Reading an antibody interface with an anti-sigma factor antagonist

The starting design is an antibody Fv whose heavy and light chains both rest against the target, an anti-sigma factor antagonist from Micrococcales. All structures and binding effects described here are computed, and none is measured.

Target sequence: MNLDVSTREVGDVTVVAIAGEVDVFSAPALRDEMNRVIAEGRTRLVADLTDVPFLDSTGLGVLVGRLKAVRQQQGELRLVIASDRLLRNFSITGLDKVFRIYPTADKALADLS

Starting design: VH: QVQLVQSGGGLVKPGGSLRLSCAASGFDFGYTWFSWIRQAPGKGLEWVSDINSFGDSTEYADFVKGRLTISRDNVKNSMYLHMNSLRVEDTAVYYCARVDIFHLVWGQGTLVTVSA VL: EIVMTQSPGTLSLSPGETATLSCRASQMAIFNILAWYQQRRGQAPRLLIYGVSDRDTDTPDRFRGSGSGTDFILTISRLEPEDFAVYYCQYLLGGRLTFGQGTKLEIK

Numbering runs sequentially along each chain rather than by an antibody scheme. Binder residues are marked heavy or light, and unmarked residues are the target's.

Heavy Phe102 and light Phe31 cover a helical patch including Leu60, Val64, Leu67 and Leu95. Heavy Trp33 lies against Asp96 and Lys97. Salt bridges join heavy Asp50 and Glu59 to Lys97, heavy Asp100 to Arg100, and light Asp54 to Lys68. Each candidate is built from and compared with the working design, the best so far.

1. Problem: What follows from heavy Phe102Thr/light Phe31Ser/light Leu92Trp? Heavy Phe102 touches Val64, Leu67 and Lys68, light Phe31 touches Leu60, Gly61, Val64 and Leu95, and light Leu92 meets Lys97. Solution: The candidate is predicted to bind more weakly, with no reliable pose. Small polar side chains probably cover the hydrophobic patch poorly, though the tryptophan may also contribute.

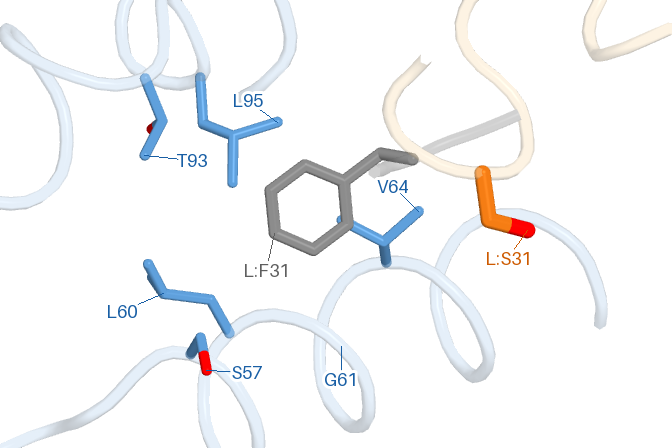
Light Phe31Ser is overlaid on the earlier pose near Leu60, Val64 and Leu95, with the old side chain gray, the new one orange and target residues blue. These views use one predicted model apiece and draw its polar contacts as dashes; the text counts only contacts that most of the models share.

2. Problem: How does heavy Phe54Tyr/light Ser53Asp/light Gly95Asn fare? Heavy Phe54 has no steady contact, light Ser53 grazes Lys68, and the backbone of light Gly95 hydrogen-bonds to Lys97. Solution: Predicted affinity rises, making this the working design. Light Asp53 forms a salt bridge with Lys68, light Asn95 keeps the backbone bond, and heavy Tyr54 brushes Pro103. The added charge pair is a plausible cause, but no replacement is tested alone.

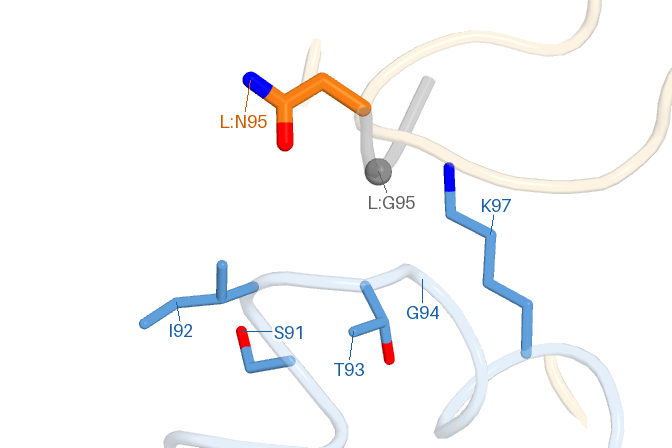
Light Gly95Asn is shown near Thr93, Gly94 and Lys97.

3. Problem: Light Tyr50, a framework residue, rests against Arg71, and light Asp53 pairs with Lys68. What does light Tyr50Phe/light Asp53Trp do? Solution: It scores far below the working design and cannot be placed confidently. A hydroxyl and a carboxylate disappear beside two basic residues, and the bulky tryptophan may also crowd the site.

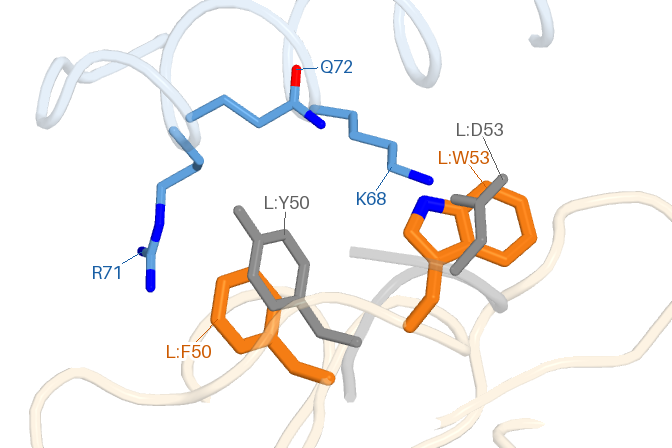
Light Tyr50Phe/light Asp53Trp is shown with Lys68, Arg71 and Gln72.

4. Problem: What about heavy Trp33Glu/heavy His103Glu/light Asp53Ser? Heavy Trp33 covers Asp96 and Lys97 and hydrogen-bonds to the Asp96 backbone. Heavy His103 hydrogen-bonds to Arg71, and light Asp53 pairs with Lys68. Solution: Predicted affinity falls steeply, leaving the pose uncertain. The light serine was tolerated in the starting design, so suspicion rests mainly on the glutamates, one of which trades a broad ring for a negative charge near Asp96.

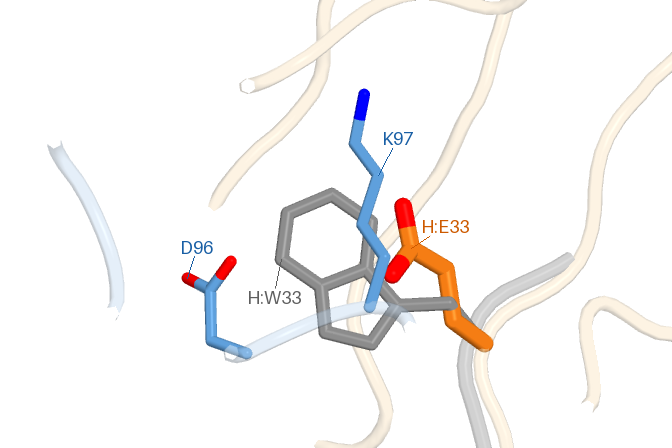
Heavy Trp33Glu is overlaid on the earlier pose beside Asp96 and Lys97.

5. Problem: Heavy Tyr31 touches Tyr102 and Asp111, heavy Phe102 covers Val64, Leu67 and Lys68, and light Asp54 engages Lys68 and Gln72. Where does heavy Tyr31Val/heavy Phe102Asp/light Asp54Glu lead? Solution: The candidate is predicted to bind far more weakly, and no dependable pose emerges. Burying an aspartate against valine and leucine would be costly, although the other replacements may share the blame.

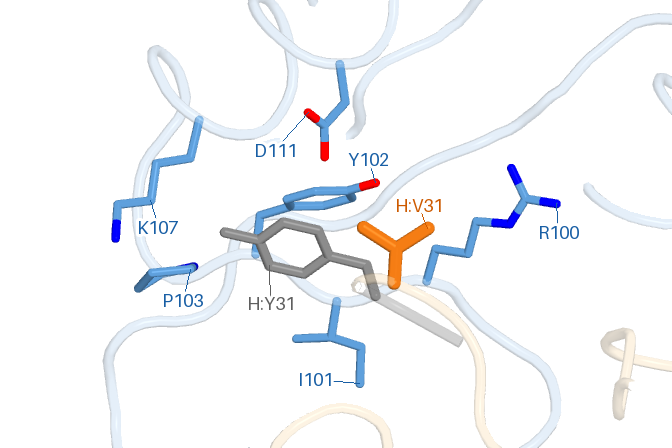
Heavy Tyr31Val is overlaid on the earlier pose near Tyr102, Pro103 and Asp111.

6. Problem: What comes of heavy Asp100Tyr/light Phe31Met/light Leu92Glu? Heavy Asp100 pairs with Arg100, light Phe31 covers the patch around Val64, and light Leu92 now touches Val98. Solution: This scores far below the working design, without a trustworthy pose. A salt bridge and an aromatic cover are removed while a charge arrives near Val98, and any of these could matter.

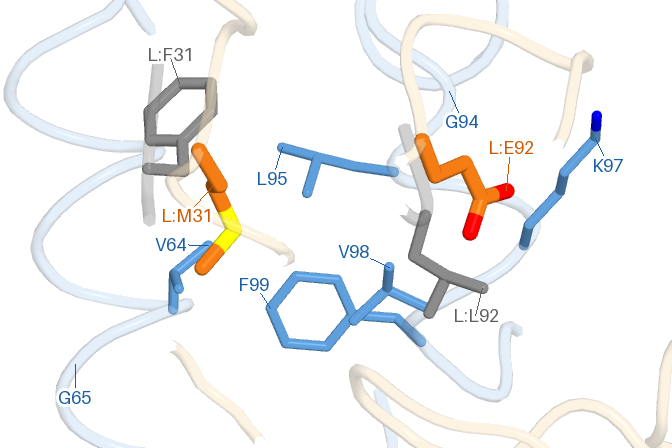
Light Phe31Met/light Leu92Glu is overlaid on the earlier pose near Val64, Leu95 and Val98.

7. Problem: Heavy Tyr31 touches Tyr102 and Asp111, while light Gly51 hydrogen-bonds to Lys68 through its backbone. How does heavy Tyr31Met/light Gly51Glu compare? Solution: Predicted affinity falls. Heavy Met31 contacts Arg100 and Tyr102, and light Glu51 pairs with Lys68. However, light Asp53 loses its own bridge to that lysine, and heavy His103 and light Tyr50 let go of Arg71. The glutamate seems to displace existing interactions, though the methionine's share is unknown.

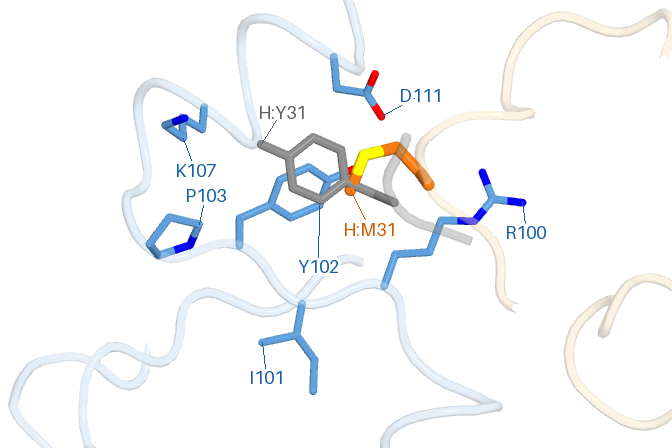
Heavy Tyr31Met is shown with Arg100, Tyr102 and Asp111.

8. Problem: What is the effect of heavy Tyr31Trp/heavy His103Asp? The tyrosine meets Tyr102 and Asp111, and the histidine hydrogen-bonds to Arg71. Solution: The pair is predicted to bind more weakly. Heavy Trp31 extends its reach to Arg100 and Pro103, but heavy Asp103 makes no steady contact, and neighboring heavy Phe102 leaves Leu67. The acid may be poorly positioned to reach Arg71, despite their opposite charges.

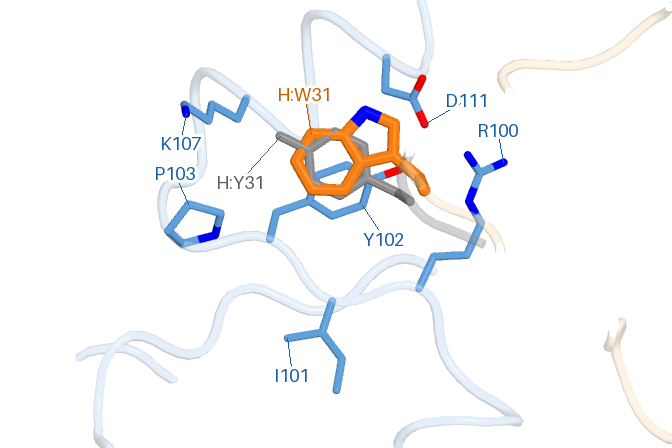
Heavy Tyr31Trp is shown with Arg100, Tyr102, Pro103 and Asp111.

9. Problem: Heavy Ile101, in CDR-H3, lies against Leu67 and Arg71. What happens with heavy Ile101Pro? Solution: Predicted affinity rises sharply, and this becomes the working design. Heavy Pro101 keeps only the Leu67 contact, while heavy Thr32 settles against Arg100. These shifts hardly explain so large a gain. Proline restricts the backbone and may hold the loop in a shape suited to binding.

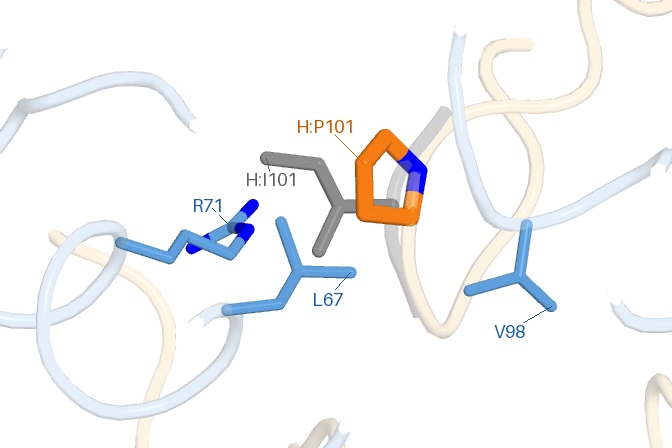
Heavy Ile101Pro is shown with Leu67, Arg71 and Val98.

10. Problem: Heavy Arg98 sits close to Arg100, which is also positive. Does heavy Arg98Lys make a difference? Solution: The candidate scores level with the working design, which stays. Heavy Lys98 remains near Arg100, and heavy Thr32 loses contact with it. Keeping the charge presumably preserves any repulsion.

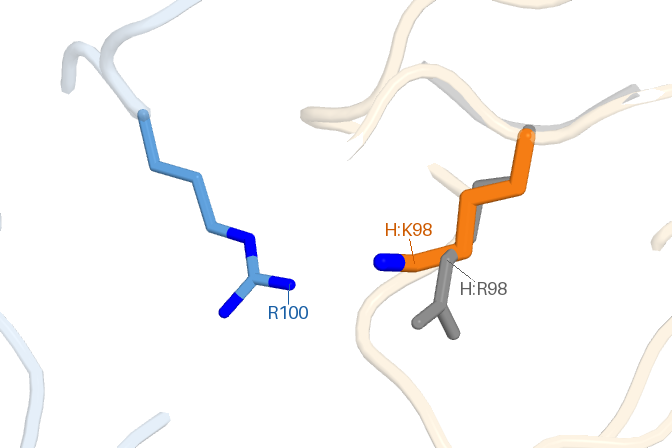
Heavy Arg98Lys is shown beside Arg100.

11. Problem: Heavy Trp33 both bonds to the Asp96 backbone and covers Asp96 and Lys97. What does heavy Trp33Asn yield? Solution: Predicted affinity drops. Heavy Asn33 keeps the hydrogen bond but loses the packing, which suggests that the ring's broad surface matters in its own right.

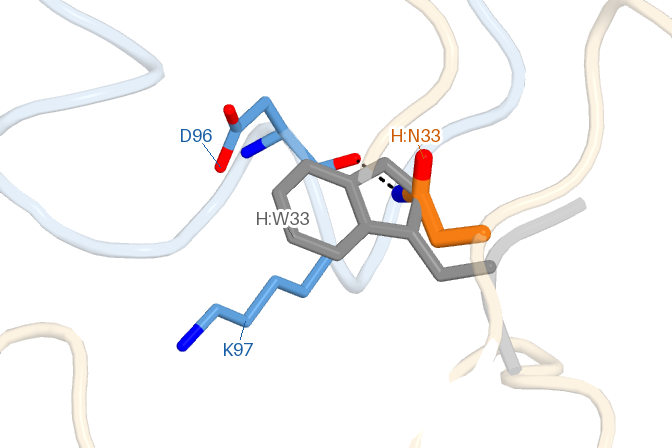
Heavy Trp33Asn is shown with Asp96 and Lys97.

12. Problem: Heavy Asp100 forms a salt bridge with Arg100. How does heavy Asp100Gln fare? Solution: Predicted affinity is about unchanged, and the replacement is not kept. Heavy Gln100 hydrogen-bonds to Arg100, and light Thr57 gains a bond to Gln74. A neutral polar partner apparently serves about as well as a charged one here.

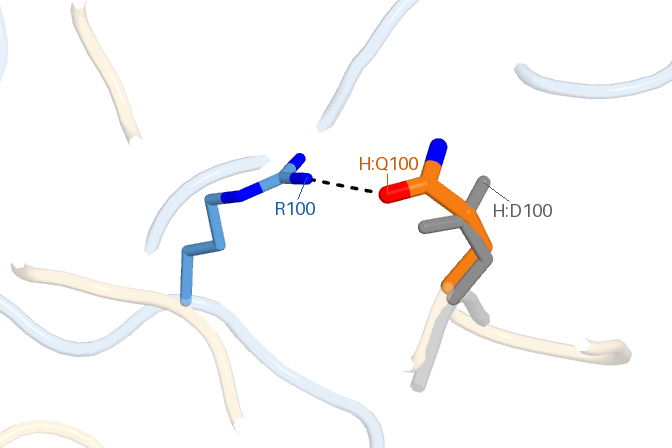
Heavy Asp100Gln is shown beside Arg100.

13. Problem: What results from heavy Val99Ser/light Leu93Ile? The valine touches Lys97, and the leucine touches Gly94 and Leu95. Solution: The candidate is predicted to bind more tightly and takes over as the working design. Heavy Ser99 still meets Lys97, while light Ile93 has no steady contact. Light Phe31 gains Thr93, and light Leu92 gains Gly94. The loops may settle more comfortably, but neither replacement can be credited alone.

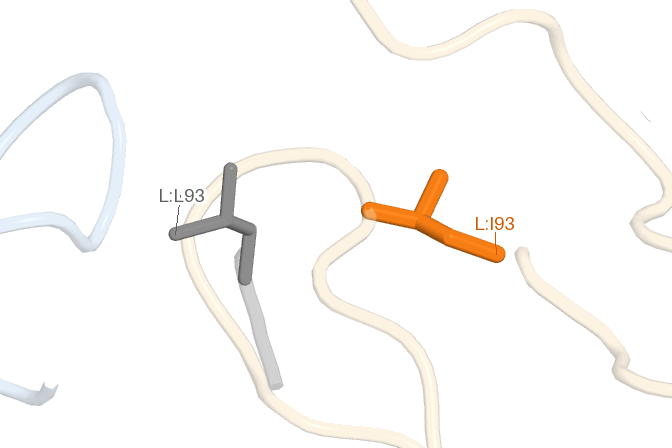
Light Leu93Ile is shown with the old binder overlaid on the new pose and no target residue near enough to draw.

14. Problem: Heavy Trp33 engages Asp96 and Lys97, whereas heavy Phe34 and light Val52 have no steady target contact. What about heavy Trp33Tyr/heavy Phe34Leu/light Val52Ala? Solution: It scores about even with the working design and is set aside. Heavy Tyr33 covers both residues and hydrogen-bonds to Asp96, while the other positions stay out of contact. Another aromatic ring seems able to do the tryptophan's job.

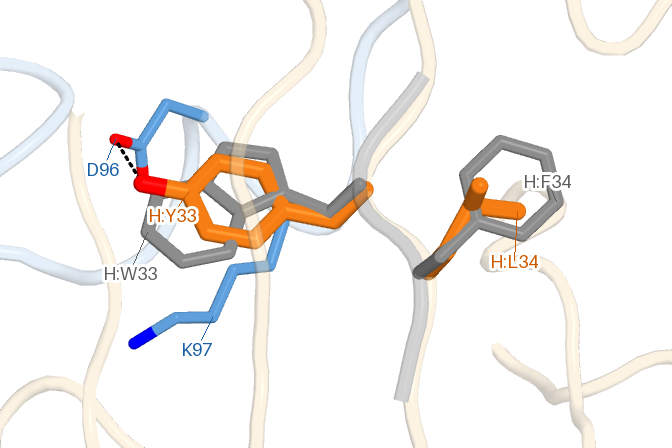
Heavy Trp33Tyr/heavy Phe34Leu is shown with Asp96 and Lys97.

15. Problem: Light Arg96, in CDR-L3, makes no steady target contact. What does light Arg96Pro do? Solution: Predicted affinity falls. The proline makes no steady contact either, but salt bridges disappear between heavy Glu59 and Lys97 and between light Asp56 and Arg71. Despite new contacts from light Tyr50 and Ile93, an altered loop may seat the Fv less well.

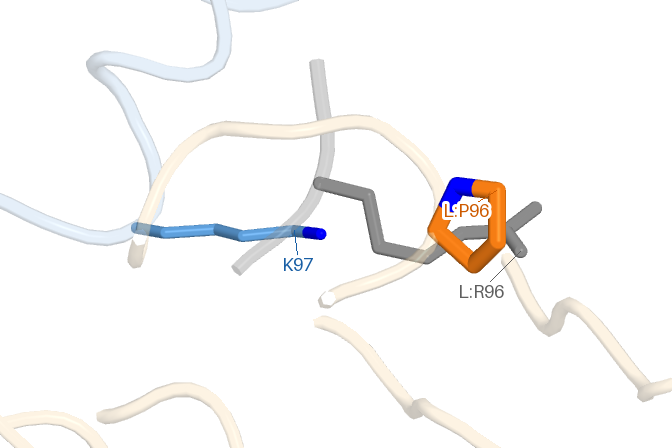
Light Arg96Pro is shown near Lys97.

The best design overall is candidate 13, carrying heavy Phe54Tyr/Val99Ser/Ile101Pro and light Ser53Asp/Leu93Ile/Gly95Asn. It is predicted to bind far more tightly than the starting design, with a confidently modelled interface.

Final design: VH: QVQLVQSGGGLVKPGGSLRLSCAASGFDFGYTWFSWIRQAPGKGLEWVSDINSYGDSTEYADFVKGRLTISRDNVKNSMYLHMNSLRVEDTAVYYCARSDPFHLVWGQGTLVTVSA VL: EIVMTQSPGTLSLSPGETATLSCRASQMAIFNILAWYQQRRGQAPRLLIYGVDDRDTDTPDRFRGSGSGTDFILTISRLEPEDFAVYYCQYLIGNRLTFGQGTKLEIK

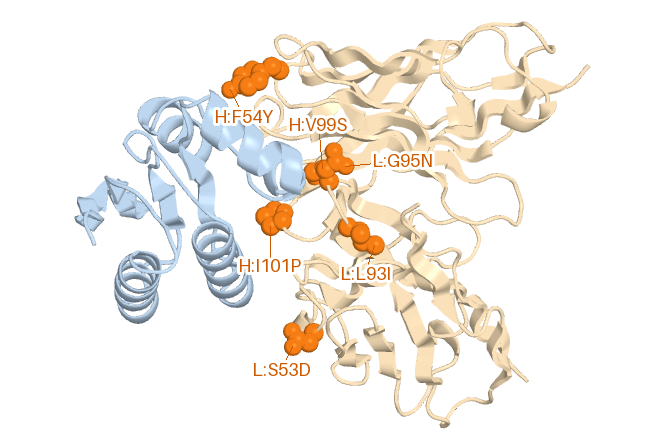
The final complex shows the target in pale blue, the binder in pale orange and side chains changed from the start as orange spheres.

For this target, the predictions favor aromatic cover over the patch around Val64, supplied by heavy Phe102 and light Phe31, although neither was replaced alone. They favor proline at heavy 101 beside Leu67, and tryptophan or tyrosine at heavy 33 against Asp96 and Lys97. Acids meet the surrounding basic residues: heavy Asp50 and Glu59 at Lys97, light Asp53 and Asp54 at Lys68, and light Asp56 at Arg71. Arg100 accepts either aspartate or glutamine at heavy 100.

The predictions argue against shrinking heavy 33 to a small polar residue or putting proline at light 96. With less certainty, since these replacements came in groups, they also discourage polar side chains over the hydrophobic patch, an extra acid at light 51, and giving up the bond between heavy His103 and Arg71.